# Side-chain swaps in a nanobody against a molecular chaperone

Target, a molecular chaperone (possibly a single domain): MTRKTIVSTVEVLGQSDTYTLRELCERGGVNAEFIIELVSYGVIAPVEERPAHQWQFDTLALARLSRAMRLQRDLQLNLPGLAMSLDLLDEVNELRREVARLNQQLSRLIAD

Starting nanobody, numbered sequentially along the chain: EVQLVESGGGLVQAGGSLRLSCVASGITVGLDMLAWYRQPPGNERDWVATILLGFTSYADSVKGRFTVSRDNAKNTLYLQMNSLEPEDTATYYCWDDYAEIWGQGTLVTVSS

A model of the two together, with the target as the first chain:
Amino acid sequence: MTRKTIVSTVEVLGQSDTYTLRELCERGGVNAEFIIELVSYGVIAPVEERPAHQWQFDTLALARLSRAMRLQRDLQLNLPGLAMSLDLLDEVNELRREVARLNQQLSRLIAD
Amino acid sequence: EVQLVESGGGLVQAGGSLRLSCVASGITVGLDMLAWYRQPPGNERDWVATILLGFTSYADSVKGRFTVSRDNAKNTLYLQMNSLEPEDTATYYCWDDYAEIWGQGTLVTVSS
Repeated sequence: MTRKTIVSTVEVLGQSDTYTLRELCERGGVNAEFIIELVSYGVIAPVEERPAHQWQFDTLALARLSRAMRLQRDLQLNLPGLAMSLDLLDEVNELRREVARLNQQLSRLIAD
Repeated sequence: EVQLVESGGGLVQAGGSLRLSCVASGITVGLDMLAWYRQPPGNERDWVATILLGFTSYADSVKGRFTVSRDNAKNTLYLQMNSLEPEDTATYYCWDDYAEIWGQGTLVTVSS
């Protein structure tokens, strides 16, 4: 069994779905001022540069929002720390995916 | 110890319904991206449904029949499965994207 059976959350949520700031606040239970601050510090980003009432967020932004809220709760990071931590975690995840690809290649070379 | 424990699987006739539960312990999962996957006999694990901050997404094969939800007070993820088909036969797993952990799985068998 390969490790590729675990599919990234971003892939399964679909990249074409977008959500407005209002939808995030109403359905996600988050404060609009908080989302605006997260955008200003680069913690999350809308799909395009627009005024806040026209923002659209894709599923990548939702995944980052979820991780940001969790990290803030668990580590009590300020907004610059959240932004840096999320960027570092993205890099770690990229490296982990590359390791998984290399291990899969090795497994094929060892197997017939 | 951080655990996810699925329950509610069993044998059901085609057209029937089941509700699966996934109870988390050792962490609070209300802010996490949570998902259901399934592994049909002899196949790889396939994505079924995801919930994030009140937003849900579903694989095409289950849209309209399955509903994912959560109860944060009980720290529990649910999958309501209606209009079950033999092709839904699989071991169902819950996944917490933040903690990067799987549950043990619960078997669902749908007989024709």

Binding was never measured, and all structures and outcomes described here are computed predictions.

## The binder's CDR loops

Design 1 introduced G54S+S57D into CDR2 of the starting nanobody, which served as the initial reference. That nanobody had no reliable placement on the target, so no contacts could be assigned to its Gly54 or Ser57. For the G54S+S57D variant, the predicted binding affinity declined. Its placement was also uncertain, leaving the decline without a structural explanation.

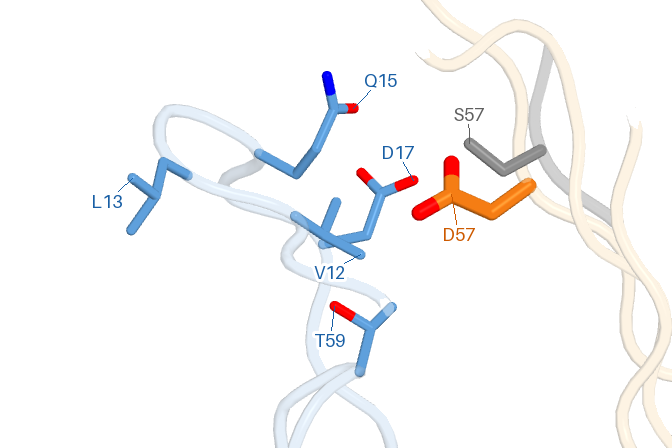
The S57D swap, with the old side chain in gray, the new one in orange and target residues, including Val12, Leu13, Asp17 and Thr59, in blue. Each close-up shows one of several predicted models, with close polar atoms joined by dashes; the discussion ignores those that don't recur across predictions.

Design 2 made D32W+W95S, changing binder Asp32 in CDR1 and Trp95 in CDR3, neither of which had known partners. With both swaps installed, the nanobody was predicted to be an inferior binder. No dependable complex emerged, and the effect of adding one tryptophan could not be separated from that of removing another.

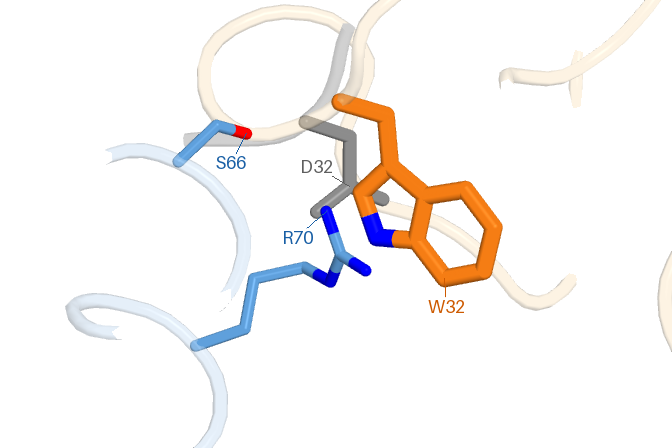
The D32W swap beside target Ser66 and Arg70.

Design 3 applied F55Y+T56I to CDR2, adding a hydroxyl to the ring of binder Phe55 and making Thr56 nonpolar. The contacts of both old residues were undefined. With F55Y+T56I, the modelled association with the target seemed to deteriorate. The binding geometry remained unresolved and offered no reason.

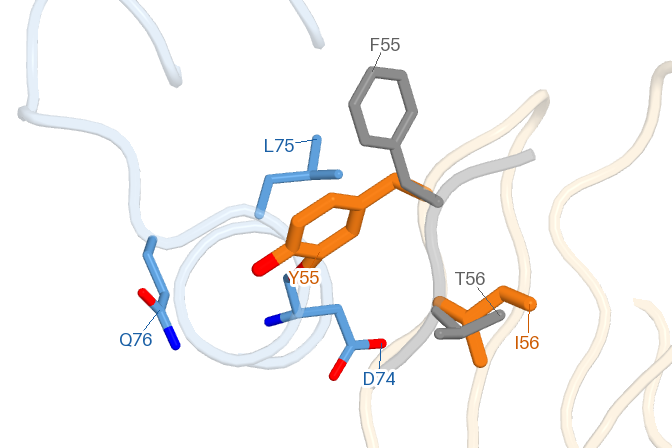
F55Y+T56I near target Asp74, Leu75 and Gln76, with the old binder superimposed on the new pose.

Design 4 carried D32Y alone, replacing the acidic binder Asp32, still without assignable contacts, with an aromatic residue. The computed verdict on D32Y was essentially unchanged binding. This variant could not be placed reliably either, so it said little about what position 32 would need in a formed interface. The starting nanobody remained the reference.

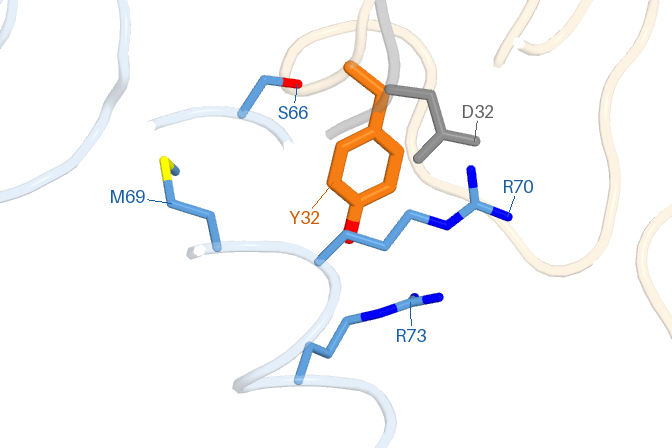
The D32Y swap with target Ser66, Met69, Arg70 and Arg73.

## The target helix around Arg70

Design 5 combined L31F+E100R, in CDR1 and CDR3, where binder Leu31 and Glu100 had no established partners. When these swaps were made, the nanobody was predicted to bind the target better. It now adopted a defined pose, in which its Phe31 formed a backbone hydrogen bond to target Ser66 and lay against Met69, Arg70 and Arg73. Binder Arg100 only grazed target Ile6.

A phenyl ring plausibly suited the methionine and the aliphatic stems of the arginines, while the charge reversal may also have helped orient the binder. This pairing could not apportion the credit. Both swaps were carried forward, and design 5 became the reference.

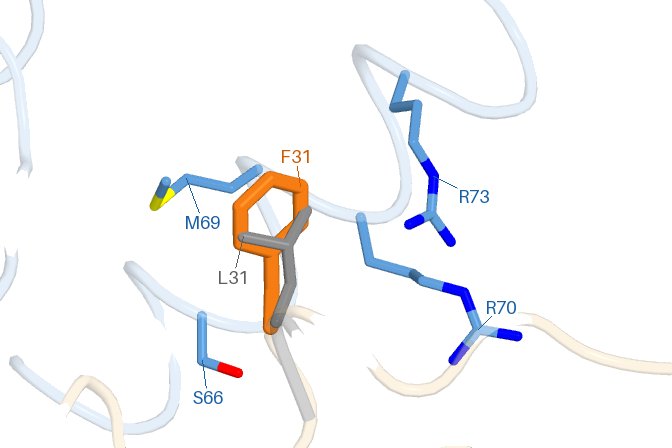
The L31F swap with target Ser66, Met69, Arg70 and Arg73.

Design 6 added G30Q+Y98L. Binder Gly30 had made marginal contact with target Arg73, and binder Tyr98 had rested on target Arg70. The resulting nanobody was predicted to be a much tighter binder than the reference. Its Leu98 nestled against target Arg67, Arg70 and Leu89, whereas its Gln30 merely brushed target Gly28 and Gly29.

Other CDR1 contacts changed as well. Target Arg73 lost its packing with binder Phe31 but gained a hydrogen bond with Thr28 and a salt bridge with Asp32, and binder Met33 formed a backbone hydrogen bond to target Ser66. The compact leucine may have let the loops settle more closely on the helix, although Gln30 could also have reshaped CDR1. Design 6 became the reference.

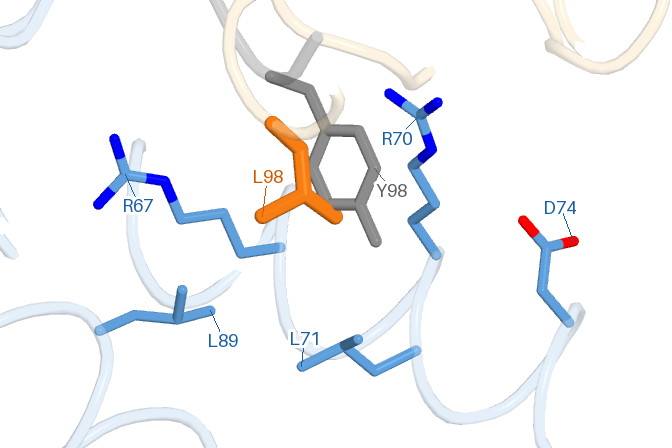
The Y98L swap among target Arg67, Arg70, Leu71, Asp74 and Leu89.

## The CDR2 face and the target's N-terminal segment

Design 7 made the single swap F55K. Binder Phe55 had sat among target Tyr19, Glu23, Leu24, Arg27 and Leu62. For the F55K variant, the predicted affinity fell sharply, and the nanobody no longer had a reliable position on the target. The ring had probably filled a largely nonpolar recess, where a flexible, charged lysine would fit poorly and be costly to bury. The swap was discarded.

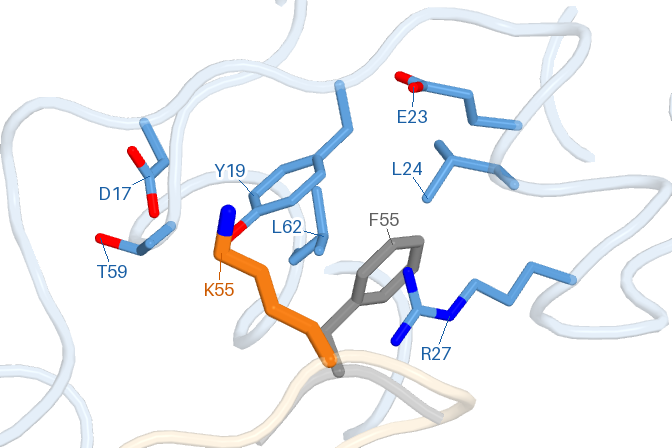
F55K with target Tyr19, Glu23, Leu24, Arg27 and Leu62, the variant superimposed on the earlier design's pose.

Design 8 introduced M33Q+R100M. Binder Met33 had contacted target Thr9 and Val10, in addition to its backbone bond with Ser66. Binder Arg100 had hydrogen-bonded to the backbone of target Ile6 and lain against both Ile6 and the like-charged Arg96. With M33Q+R100M installed, the nanobody was expected to be a far inferior binder.

Its Gln33 kept the backbone bond and hydrogen-bonded to target Thr9, but gave up the nonpolar packing, while its Met100 retained only target Arg96. Binder Asp32 lost its salt bridge to target Arg73. New hydrogen bonds from binder Gln30 and Tyr37 to the target backbone apparently did not compensate, though neither swap could be blamed alone.

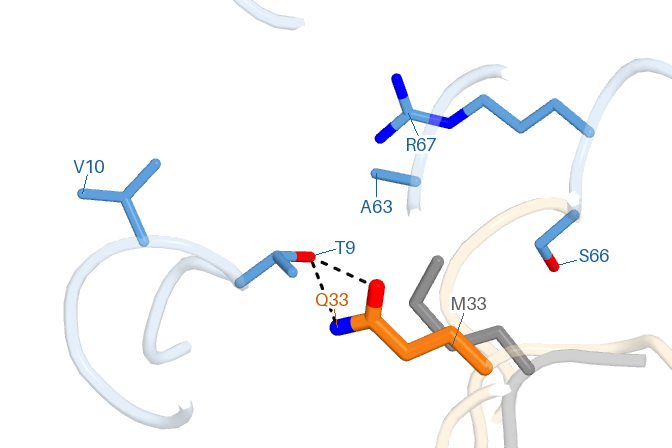
The M33Q swap with target Thr9, Val10, Ala63, Ser66 and Arg67.

Design 9 carried G26R+L53A. Binder Gly26 had been just within reach of target Arg73, and binder Leu53 had leaned on target Val30 and Leu65. With G26R+L53A, the modelled association seemed to deteriorate severely, and no trustworthy pose remained. Shortening the leucine may have removed useful hydrophobic contact, the new arginine may have been repelled by target Arg73, or both.

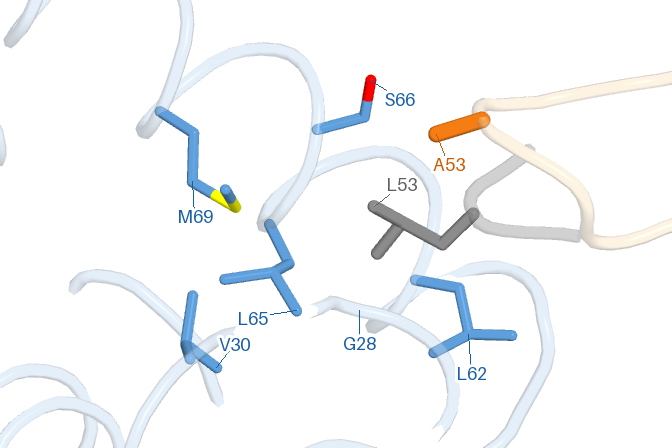
The L53A swap with target residues including Val30, Leu62, Leu65 and Met69.

Design 10 made the conservative swaps T50S+R100K. Binder Thr50 had rested against target Leu13, while binder Arg100 had engaged target Ile6 and Arg96. The computed verdict on T50S+R100K was greatly reduced binding. Binder Ser50 only skimmed target Thr9, Val12 and Leu13, and binder Lys100 found no stable partner. The salt bridge from binder Asp32 to target Arg73 disappeared again. The threonine methyl may have mattered for packing, and lysine, despite its positive charge, appeared unable to reproduce the hydrogen bonding of arginine.

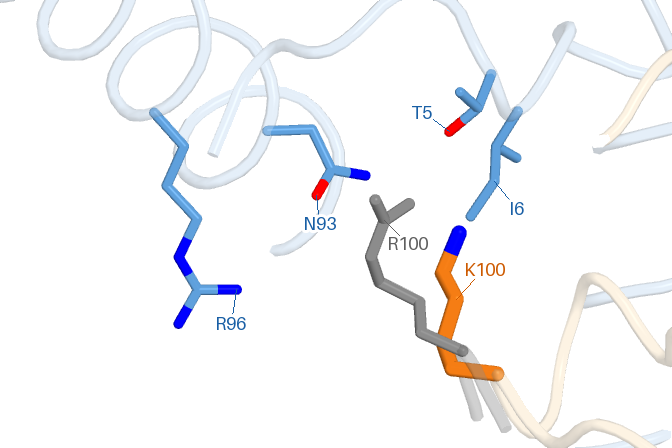
The R100K swap with target Thr5, Ile6, Asn93 and Arg96.

Design 11 combined G26Y+L52E. Binder Gly26 had lightly touched target Arg73, and binder Leu52 had covered target Leu62 and Ala63. When these swaps were made, the nanobody was predicted to bind far worse. It took up a different pose, with its Tyr26 against target Arg96 and its Glu52 salt-bridged to target Arg70 but close to the acidic Asp74. A carboxylate was probably ill suited to the nonpolar patch the leucine had occupied, although the added tyrosine could also have driven the move. Design 6 remained the reference.

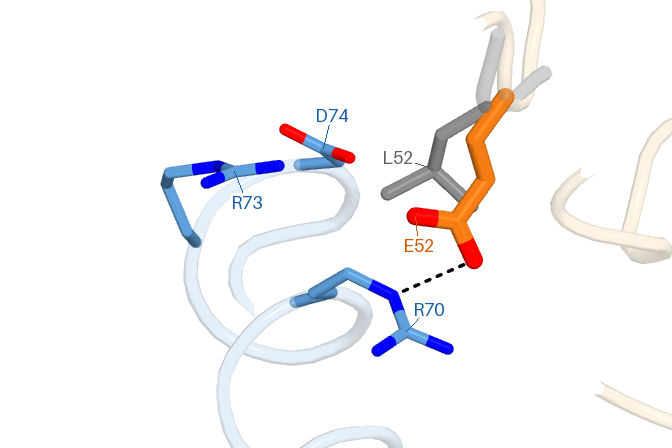
L52E near target Arg70, Arg73 and Asp74, with the old binder superimposed on the new pose.

Design 12 evaluated S57F alone, at a CDR2 position where the serine had touched only target Leu13. The resulting nanobody was predicted to be a tighter binder than the reference. Its Phe57 kept that contact and extended to target Tyr19 and Thr59, while binder Trp47, in the framework, also came to rest on Leu13. The ring likely covered nonpolar surface that serine was too small to reach. Design 12 became the reference.

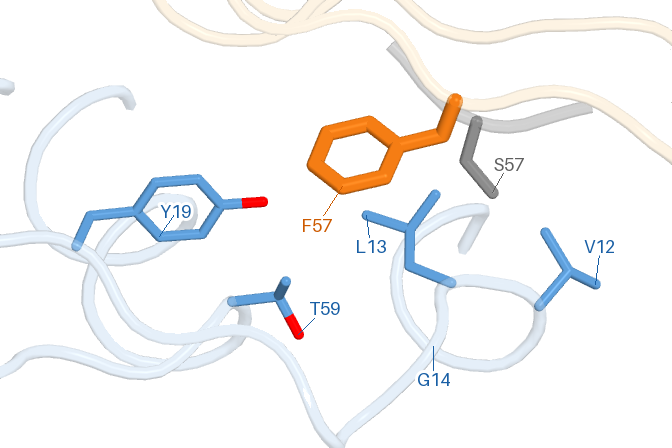
The S57F swap with target Val12, Leu13, Gly14, Tyr19 and Thr59.

Design 13 made R100E, restoring the starting residue. In the reference, binder Arg100 had hydrogen-bonded to the backbone of target Ile6 and Val7 while lying alongside the positively charged Arg96. For the R100E variant, the predicted affinity declined.

Binder Glu100 formed a salt bridge with target Arg96, but the backbone bonds were gone. Binder Glu44, Trp95 and Asp97 also lost interactions with target Lys4, Ile6 and Ser8, respectively. This isolated swap suggested that holding the target's N-terminal loop was worth more than complementing the charge of Arg96. The arginine was retained.

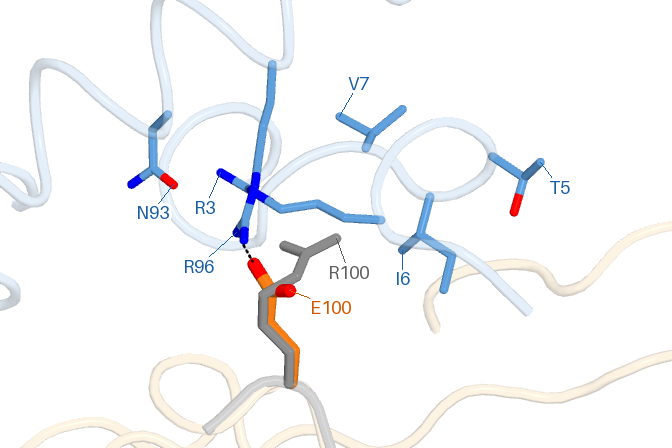
The R100E swap with target residues including Ile6, Val7 and Arg96.

## The target's arginine cluster and flanking surfaces

Design 14 introduced L98Y+R100L. Binder Leu98 had fitted against target Arg67, Arg70 and Leu89, and binder Arg100 had held the backbone of target Ile6 and Val7. With L98Y+R100L installed, the nanobody was predicted to be an inferior binder.

The pose shifted. Binder Tyr98 hydrogen-bonded to target Ser66 and the backbone of Ala63, and still met Arg67 and Arg70, but no longer reached Leu89. Binder Leu100 made only glancing contact with target Arg96. Target Arg73 gained contacts with binder Thr28 but lost its salt bridge with Asp32. The new hydrogen bonds seemingly did not repay the combined losses.

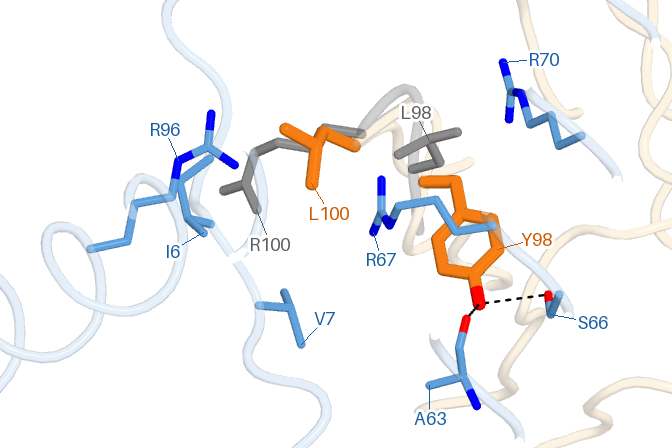
L98Y+R100L with target Ile6, Val7, Ala63, Ser66, Arg67, Arg70 and Arg96.

Design 15 carried D32H+F55Q. Binder Asp32 had lain against target Arg70 and paired with Arg73, while binder Phe55 had occupied the site around target Tyr19, Leu24 and Leu62. With D32H+F55Q, the modelled association seemed to deteriorate drastically, and the complex could no longer be assembled with confidence. Removing a complementary charge and a well-packed ring together probably weakened two separate anchors, though their shares were unresolved.

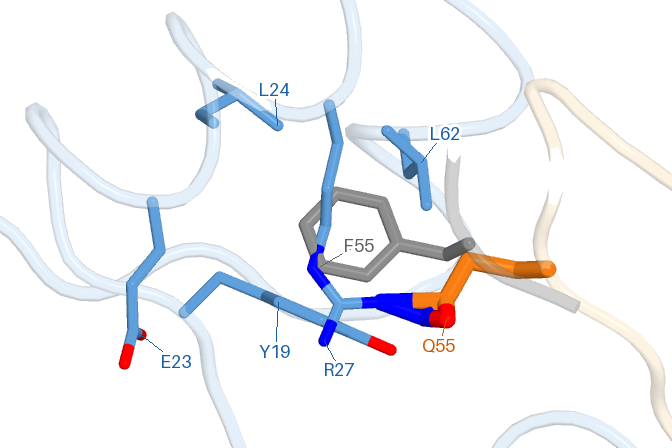
The F55Q swap with target Tyr19, Glu23, Leu24, Arg27 and Leu62.

Design 16 made L98W alone, enlarging the binder leucine that had contacted target Arg67, Arg70 and Leu89. The computed verdict on L98W was greatly reduced binding. Binder Trp98 still touched the arginines but lost Leu89. The salt bridges from binder Asp32 and Asp96 to target Arg73 and Arg70, respectively, were broken, as was the hydrogen bond from binder Asp97 to target Ser8. As with tyrosine at this position, a bulky ring appeared to keep the surrounding polar contacts from seating well. The swap was not kept.

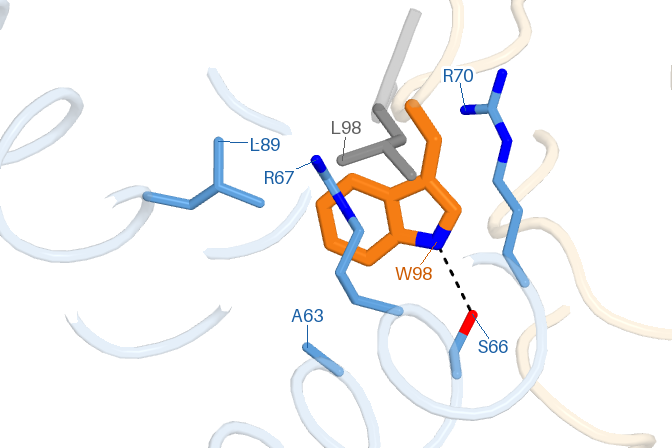
The L98W swap with target Ala63, Ser66, Arg67, Arg70 and Leu89.

## The whole interface

Design 12 was the best overall, differing from the start by G30Q+L31F+S57F+Y98L+E100R. It was predicted to bind far better than the starting nanobody, through a confidently modelled interface.

Final nanobody: EVQLVESGGGLVQAGGSLRLSCVASGITVQFDMLAWYRQPPGNERDWVATILLGFTFYADSVKGRFTVSRDNAKNTLYLQMNSLEPEDTATYYCWDDLARIWGQGTLVTVSS

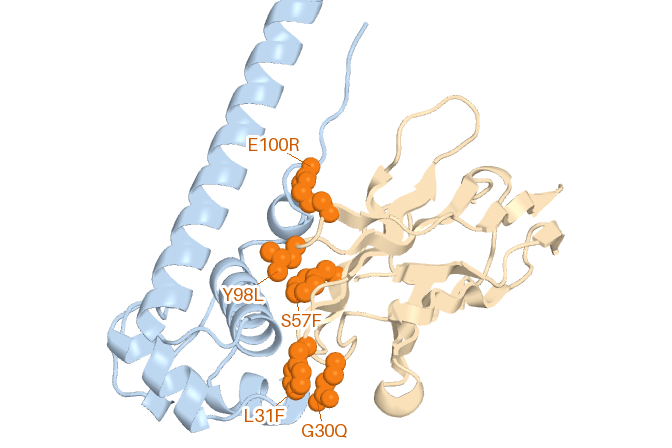
The final complex, with the target in pale blue, the binder in pale orange and side chains that differ from the start as orange spheres.

On the CDR2 face, the predictions favored sizeable nonpolar side chains. The clearest evidence, from single swaps, supported phenylalanine at binder position 55, among target Tyr19, Leu24 and Leu62, and at position 57, over target Leu13, Tyr19 and Thr59. Paired swaps gave less direct support for keeping binder Thr50, Leu52 and Leu53, along with Met33 in CDR1.

Along the target's arginine-rich helix, they favored acidic residues around compact hydrophobic packing. Binder Asp32, Asp96 and Asp97 paired with target Arg73, Arg70 and Arg67, respectively, while binder Phe31 covered target Met69 and binder Leu98 reached target Leu89. At the target's N-terminal loop, they favored arginine at binder position 100, hydrogen-bonded to the backbone of Ile6 and Val7.

The predictions argued against charged or polar replacements for the CDR2 hydrophobic residues, large rings at binder position 98, and trading the backbone bonds of binder Arg100 for a salt bridge. They also favored leaving the salt bridge between binder Asp32 and target Arg73 undisturbed, since swaps elsewhere repeatedly broke it and its loss accompanied weaker predicted binding each time.